The target is an ArsR family transcriptional regulator from Streptomyces.

Target sequence: MKTQEQDWDAEAAERAVAVLKAVSDPSRYRLLWELSHGEMPVGALAETLGAHLAATSQHLAKLRAAGLVSSRREGTRVFYRTAGTHIRGLLEEVALVADHPGDPPPPTPPTP

Starting nanobody, numbered sequentially along the chain: QVQLVESGGGLVQAGASLRLSCAASGSISDNGLGYMGWYRQAPGKQRELVAAITLSAGSPNYADSVKGRFTISRDRAKNMVYLQMNSLKPEDTAVYYCNFKEFSKDKTYDSWGQGTQVTVSS

Backbone model:
Amino acid sequence: MKTQEQDWDAEAAERAVAVLKAVSDPSRYRLLWELSHGEMPVGALAETLGAHLAATSQHLAKLRAAGLVSSRREGTRVFYRTAGTHIRGLLEEVALVADHPGDPPPPTPPTP
Amino acid sequence: QVQLVESGGGLVQAGASLRLSCAASGSISDNGLGYMGWYRQAPGKQRELVAAITLSAGSPNYADSVKGRFTISRDRAKNMVYLQMNSLKPEDTAVYYCNFKEFSKDKTYDSWGQGTQVTVSS
């Protein structure tokens, strides 16, 4: 049986959609932005959001499940970081798109 | 906290090339998240994005009107961004502004240069 005869890769699309769903929440977006500037303990992240530690931990768990952040334990503290080098580029492209939302309409051929 | 100085503008004939340079100085983060780029404003028109390059990934982006003719590039070591403008048209006549947008934990910094005039005569 041949594989990948089609242009569309549904499994890759599902993985991509999971990433987008994870970042589509304002709190999770904020957390990812904060972590893109450096590793932080969960307590500081909760303070940044103005949220309880439990709610912040739930957001971070969703980001981790999507492969966007990882954590490590140091004594009694848990530190989070972005999981890969491409996360910063993703955030930059989102910001650029958000800052320039008006795509030009498709060109209409001139009608002399 | 970032100062931007454009250079390289001038008066040229249609079809010519120019290279714009933007020198960035001041409190620049080595690991800043954001983008640098060029906007232009012709008389009586709104300022429009021409080209941008992301700071971390280095991904270029272009307005449709300049795609294929203009190339943006960056020298990270010198904190320079360049706009190579080929096949210039009278419609490219504008003041060109360098922009640096950096996102920090709590703030967005949005710095602009004073602009450099590009005039393309027919």
């Amino acid at each position: 049986m041949k594989t990948q005869e089609q242009d569309w890769d549904a499994e890759a699309a599902e993985r991509a959609v999971a990433v987008l769903k994870a970042v589509s929440d304002p709190s999770r977006y904020r957390l990812l932005w904060e972590l893109s500037h450096g590793e932080m303990p969960v307590g500081a992240l909760a303070e940044t959001l103005g949220a309880h530690l439990a709610a912040t931990s739930q957001h971070l768990a969703k980001l981790r499940a999507a492969g966007l952040v990882s954590s490590r334990r140091e004594g009694t503290r848990v530190f989070y970081r972005t999981a890969g080098t491409h996360i910063r580029g993703l955030l930059e492209e989102v910001a650029l798109v958000a800052d320039h939302p008006g795509d030009p309409p498709p060109p209409t051929p001139p009608t002399p | 906290q970032v100062q931007l100085v454009e250079s390289g503008g001038g008066l040229v004939q249609a079809g010519a090339s120019l290279r714009l340079s933007c020198a960035a100085s001041g409190s620049i983060s080595d690991n800043g998240l954001g983008y640098m780029g060029w906007y232009r404003q012709a008389p009586g028109k709104q300022r429009e994005l021409v080209a941008a390059i992301t700071l971390s990934a280095g991904s270029p982006n272009y307005a449709d009107s300049v795609k294929g003719r203009f190339t943006i590039s960056r020298d990270r070591a010198k904190n320079m961004v360049y706009l190579q403008m080929n096949s210039l048209k009278p419609e490219d006549t504008a003041v060109y502004y360098c922009n640096f947008k950096e996102f920090s934990k709590d703030k967005t910094y949005d710095s602009w240069g004073q602009g450099t005039q590009v005039t393309v005569s027919s």

All the structures and effects on binding described here came from computational prediction, not from measurements at the bench.

## Trial 1: Position 61

We begin in the binder's CDR2, where Asn61 to His was predicted to improve binding. Asparagine had rested against the target's Leu96. Histidine kept that contact and added a hydrogen bond to the target's Glu93, which probably outweighed the loss of contact between binder Lys105 and target Glu34. This design became the parent, the base for further substitutions.

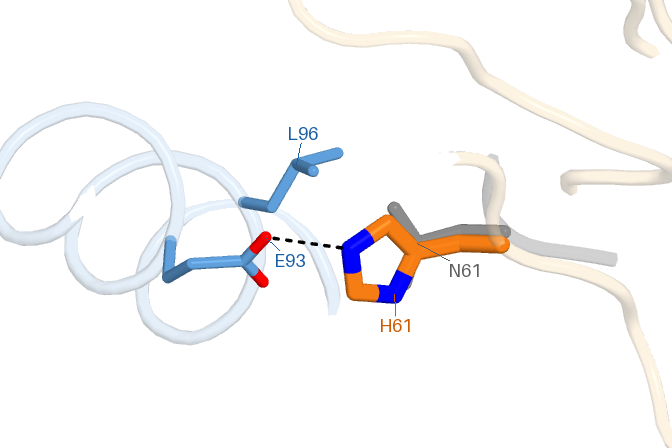
Asn61 to His near Glu93 and Leu96, with the old side chain gray, the new one orange and target residues blue. The close-ups each come from a single predicted structure, whose polar contacts are dashed; the text goes by what most predictions agree on, which may be fewer bonds.

## Trial 2: Position 103

With Phe103 to Trp, in CDR3, predicted binding was essentially unchanged. Both rings lay against the target's Trp33 and Ala95, but the tryptophan variant lost a backbone hydrogen bond to target His37. Elsewhere, binder Asn31 gained a hydrogen bond to target Arg88. The larger ring offered no net advantage and was not kept.

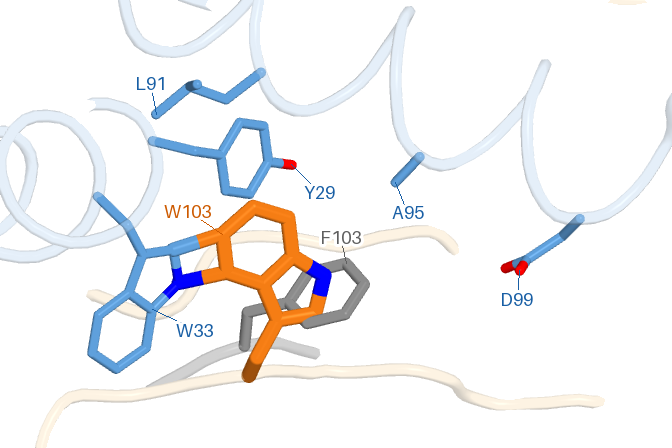
Phe103 to Trp, with target residues including Trp33 and Ala95.

## Trial 3: Position 104

Next door, Ser104 to Asn made no appreciable difference to predicted binding. Either side chain only grazed the target's Trp33 and His37, so exchanging one small polar group for another probably mattered little. The parent stayed.

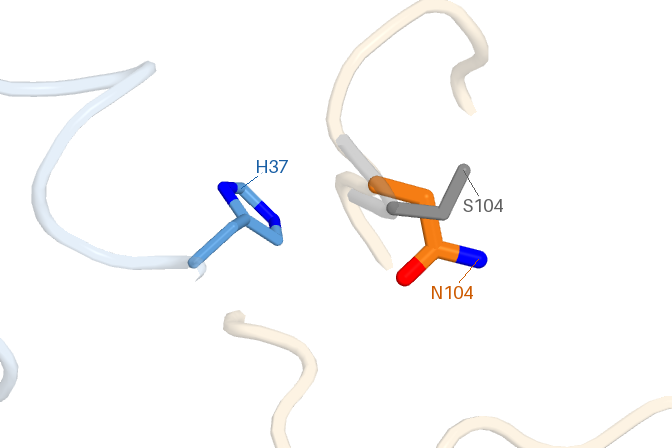
Ser104 to Asn beside the target's His37.

## Trial 4: Position 55

Back in CDR2, Leu55 to Met brought a predicted loss. The backbones of binder residues 55 and 57 had donated hydrogen bonds to the target's Glu92, and both lost them, although binder Ser56 gained one. Leucine's branched side chain may help hold the loop in the shape that cradles this carboxylate, so notice that a side chain can matter even when its backbone makes the contact. Leucine was retained.

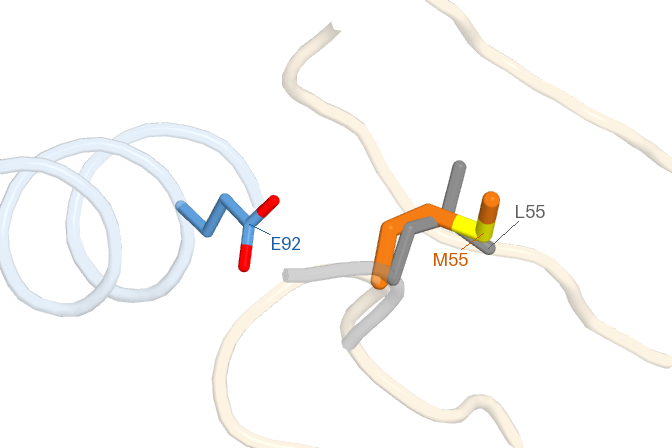
Leu55 to Met beside the target's Glu92.

## Trial 5: Positions 33 and 54

Together, Leu33 to Lys in CDR1 and Thr54 to His in CDR2 were predicted to impair binding severely. In the parent, Leu33 nestled among the target's Trp33, His37, Arg88 and Glu92, while Thr54 lay against Glu92. The variant could not be placed reliably on the target. A charge in leucine's niche or a ring in threonine's space could each be responsible, and both were dropped.

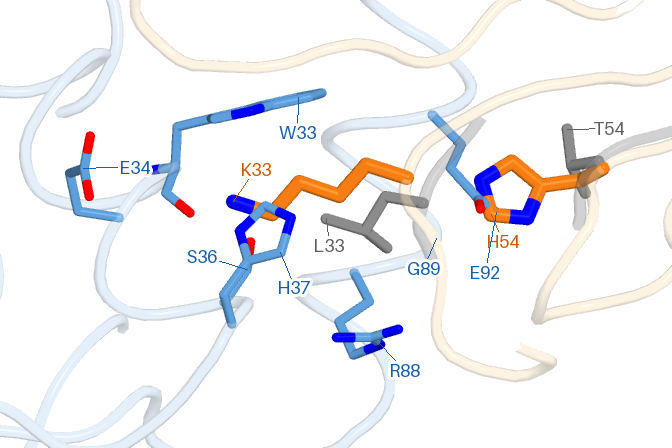
Leu33 to Lys and Thr54 to His, laid onto the parent's pose near target Trp33, His37, Arg88 and Glu92.

## Trial 6: Positions 31 and 54

Pairing Asn31 to Tyr in CDR1 with Thr54 to Ser gave a large predicted loss. Asn31 had bonded through its backbone to the target's Arg88, and Thr54 had touched Glu92. No trustworthy arrangement of the complex emerged, so we cannot tell whether the added ring or the missing methyl group mattered more. The pair was set aside.

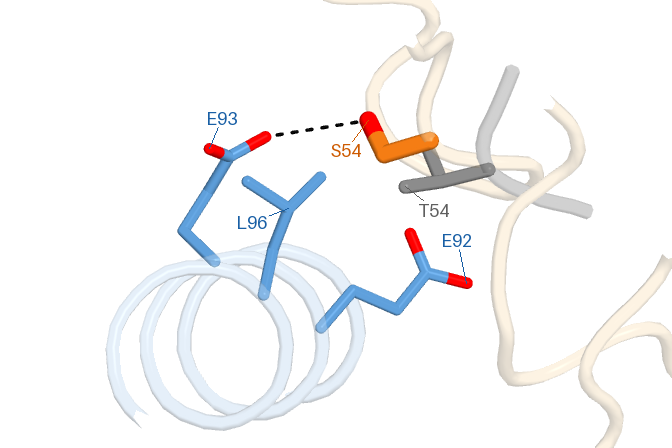
Thr54 to Ser, with the target's Glu92, Glu93 and Leu96.

## Trial 7: Position 54

On its own, Thr54 to Tyr sharply reduced predicted binding. Threonine had fitted against the target's Glu92, whereas the tyrosine variant had no dependable docking position. A plausible reading is that this site needs threonine's particular compact shape. The parent was unchanged.

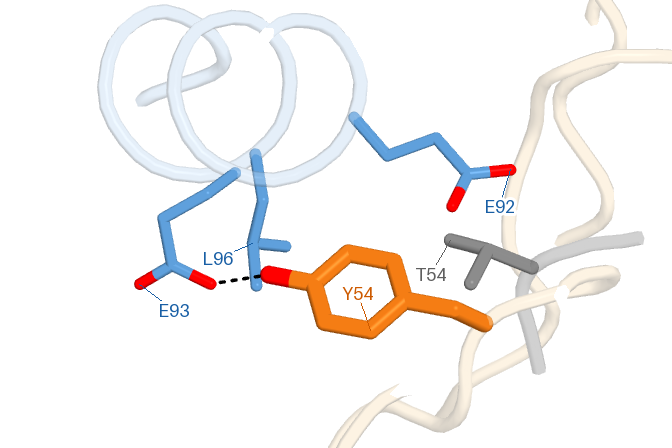
Thr54 to Tyr near the target's Glu92, Glu93 and Leu96.

## Trial 8: Position 103

Phe103 to Ser left predicted binding about level. Serine gave up contact with the target's Ala95 but still touched Trp33 and kept the backbone hydrogen bond to His37. Binder Asn31 also gained a bond to the backbone of that histidine. The aromatic ring therefore looked dispensable, though the parent kept it.

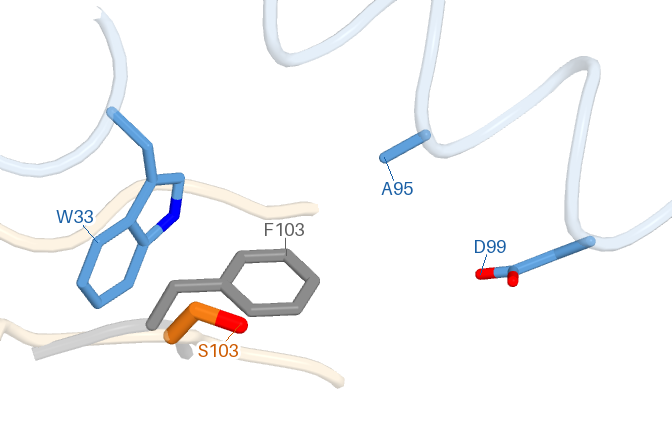
Phe103 to Ser, with the target's Trp33, Ala95 and Asp99.

## Trial 9: Position 54

Thr54 to Pro was predicted to impair binding greatly, and it was discarded. Where threonine had met the target's Glu92, there was now no credible model of the complex to inspect. Proline lacks a hydroxyl and constrains the backbone, so even this small residue may be unable to reproduce threonine's fit.

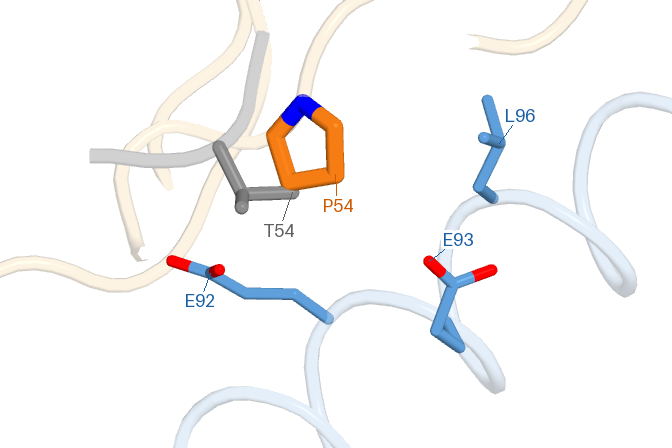
Thr54 to Pro near the target's Glu92, Glu93 and Leu96.

## Trial 10: Positions 103 and 105

Combining Phe103 to Ser with Lys105 to Arg in CDR3 produced a predicted gain. Serine behaved as it had alone. Lysine had leaned on the target's His37 and Met40; arginine preserved those contacts while adding a salt bridge to Glu34 and hydrogen bonds to the backbones of Glu34 and Gly38. Its broad guanidinium group can serve several acceptors at once. Since serine alone had been neutral, arginine probably supplied the gain, and both entered the new parent.

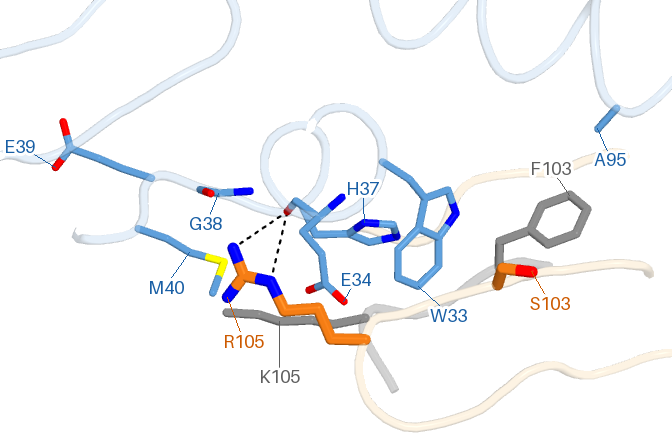
Lys105 to Arg and Phe103 to Ser, with target residues including Trp33, Glu34, His37, Gly38 and Met40.

## Trial 11: Positions 52 and 105

Predicted binding fell with Ala52 to Leu in CDR2 plus Arg105 to Tyr. Leucine made fuller contact with the target's Leu96 than alanine had. Tyrosine settled against target Arg30, Trp33 and Glu34 without arginine's salt bridge or hydrogen bonds, and binder Leu49 lost touch with target His100. Losing the polar network is a likely cause, but neither substitution was tested alone. Neither was kept.

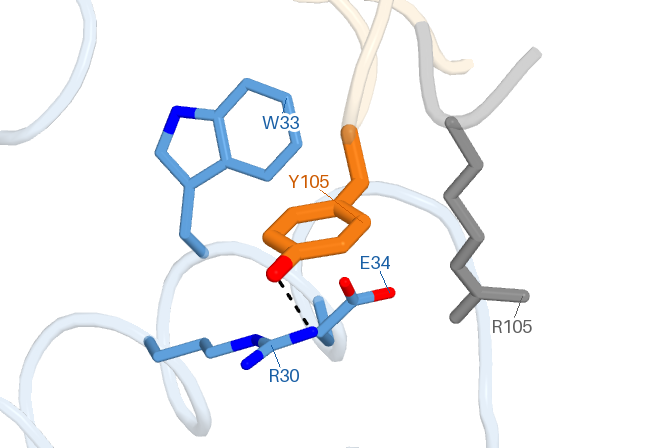
Arg105 to Tyr near target Arg30, Trp33 and Glu34, with the old binder laid onto the new pose.

## Trial 12: Position 59

For Ser59 to Ala, in CDR2, predicted binding held roughly steady. Both residues merely brushed the target's Glu93, suggesting that the hydroxyl contributed little. The parent carried on with serine.

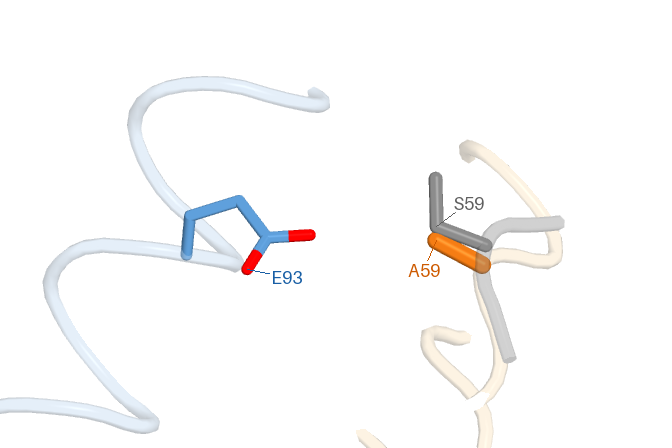
Ser59 to Ala beside the target's Glu93.

## Trial 13: Position 33

A steep predicted loss followed Leu33 to Gly. Leucine had filled the space among the target's His37, Arg88, Leu91 and Glu92, a site glycine scarcely reached. The effect spread to CDR2, where Leu55 and Ala57 lost their backbone bonds to Glu92, and Ser56 traded its bond to Arg88 for one to Glu92. Leucine, which stayed, apparently helps seat both loops.

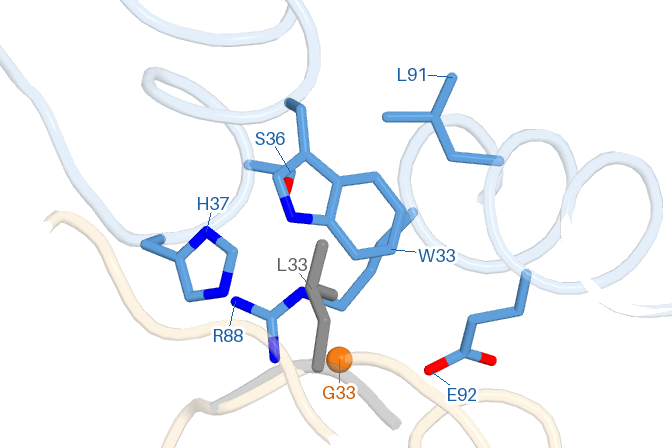
Leu33 to Gly, with target residues including His37, Arg88, Leu91 and Glu92.

## Trial 14: Positions 33 and 61

Leu33 to Tyr with His61 to Tyr was predicted to impair binding heavily. The substitutions replaced both the leucine anchor and the histidine that bonded to target Glu93, and the binder's placement became uncertain. Either bulkier ring might have crowded its site. The parent kept both residues.

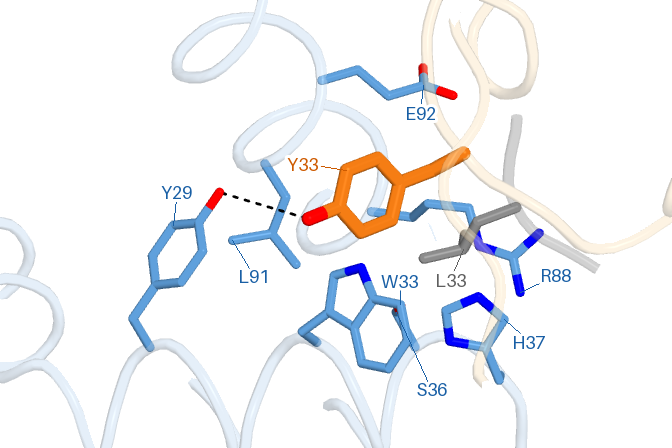
Leu33 to Tyr, with target residues including Trp33, His37, Arg88, Leu91 and Glu92.

## Trial 15: Position 57

Ala57 to Phe, in CDR2, reduced predicted binding. The ring found new contacts with the target's Thr85, His86 and Gly89, but the residue's backbone hydrogen bond to Glu92 disappeared. Although binder Ser56 gained a bond to Glu92, the extra surface seemingly did not repay disturbing this loop. Alanine remained.

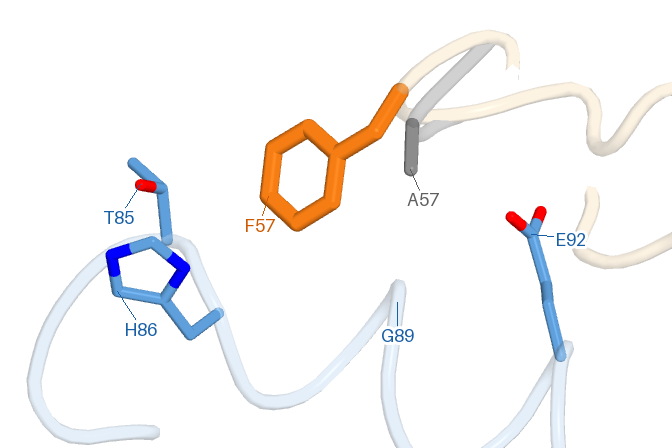
Ala57 to Phe, with the target's Thr85, His86, Gly89 and Glu92.

## Trial 16: Position 109

Tyr109 to Glu, in CDR3, was predicted to improve binding and was carried forward. Neither residue had a persistent contact with the target, and binder Ser103 lost its contact with target Trp33. The contacts do not explain this gain.

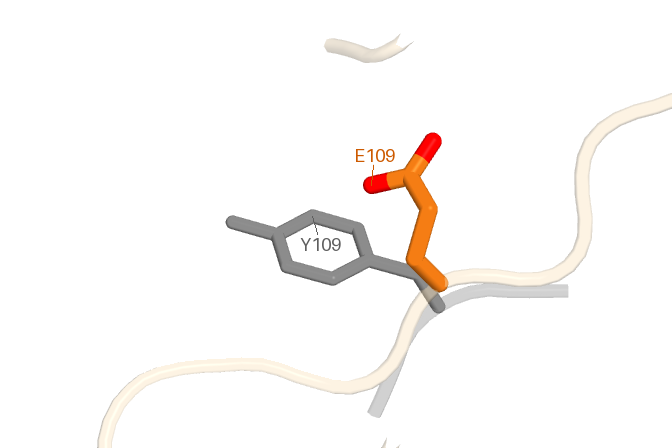
Tyr109 to Glu, with no target residue close enough to be drawn.

## What the predictions favor

The best design combined Asn61 to His, Phe103 to Ser, Lys105 to Arg and Tyr109 to Glu. Its predicted binding was greatly improved over the start, with moderate confidence in the modelled interface.

Final sequence: QVQLVESGGGLVQAGASLRLSCAASGSISDNGLGYMGWYRQAPGKQRELVAAITLSAGSPHYADSVKGRFTISRDRAKNMVYLQMNSLKPEDTAVYYCNFKESSRDKTEDSWGQGTQVTVSS

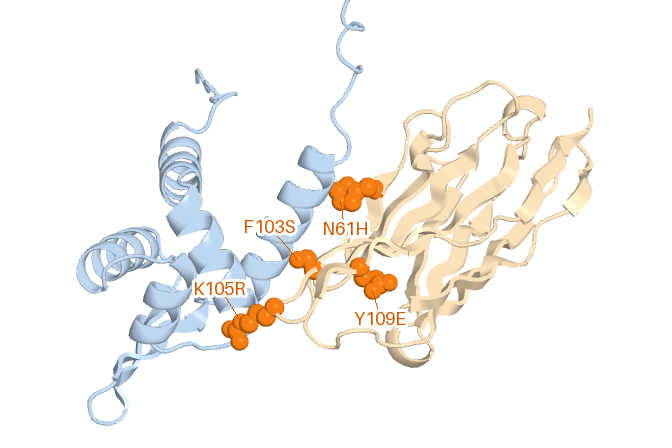
The whole final complex, with the target pale blue, the binder pale orange and side chains differing from the start as orange spheres.

So what does this target want? The predictions favor a medium-sized hydrophobic anchor, binder Leu33, beside target His37, Arg88 and Leu91. They also favor keeping Thr54, Leu55 and a small residue at 57, so that the CDR2 backbone can surround target Glu92.

Around that core, they favor side chains that complement the target's acids: His61 for Glu93, and Arg105 for Glu34 and the nearby backbone. Binder Tyr35 and Lys101 engaged target Asp99, while Tyr39 and Leu49 met His100, though none of these was varied. Position 103 needed no ring, positions 59 and 104 tolerated the small changes tried, and Glu109 was favored for reasons that remain unclear.

The predictions argue against emptying the Leu33 site, replacing Thr54, or trading hydrogen bonds and salt bridges for extra bulk.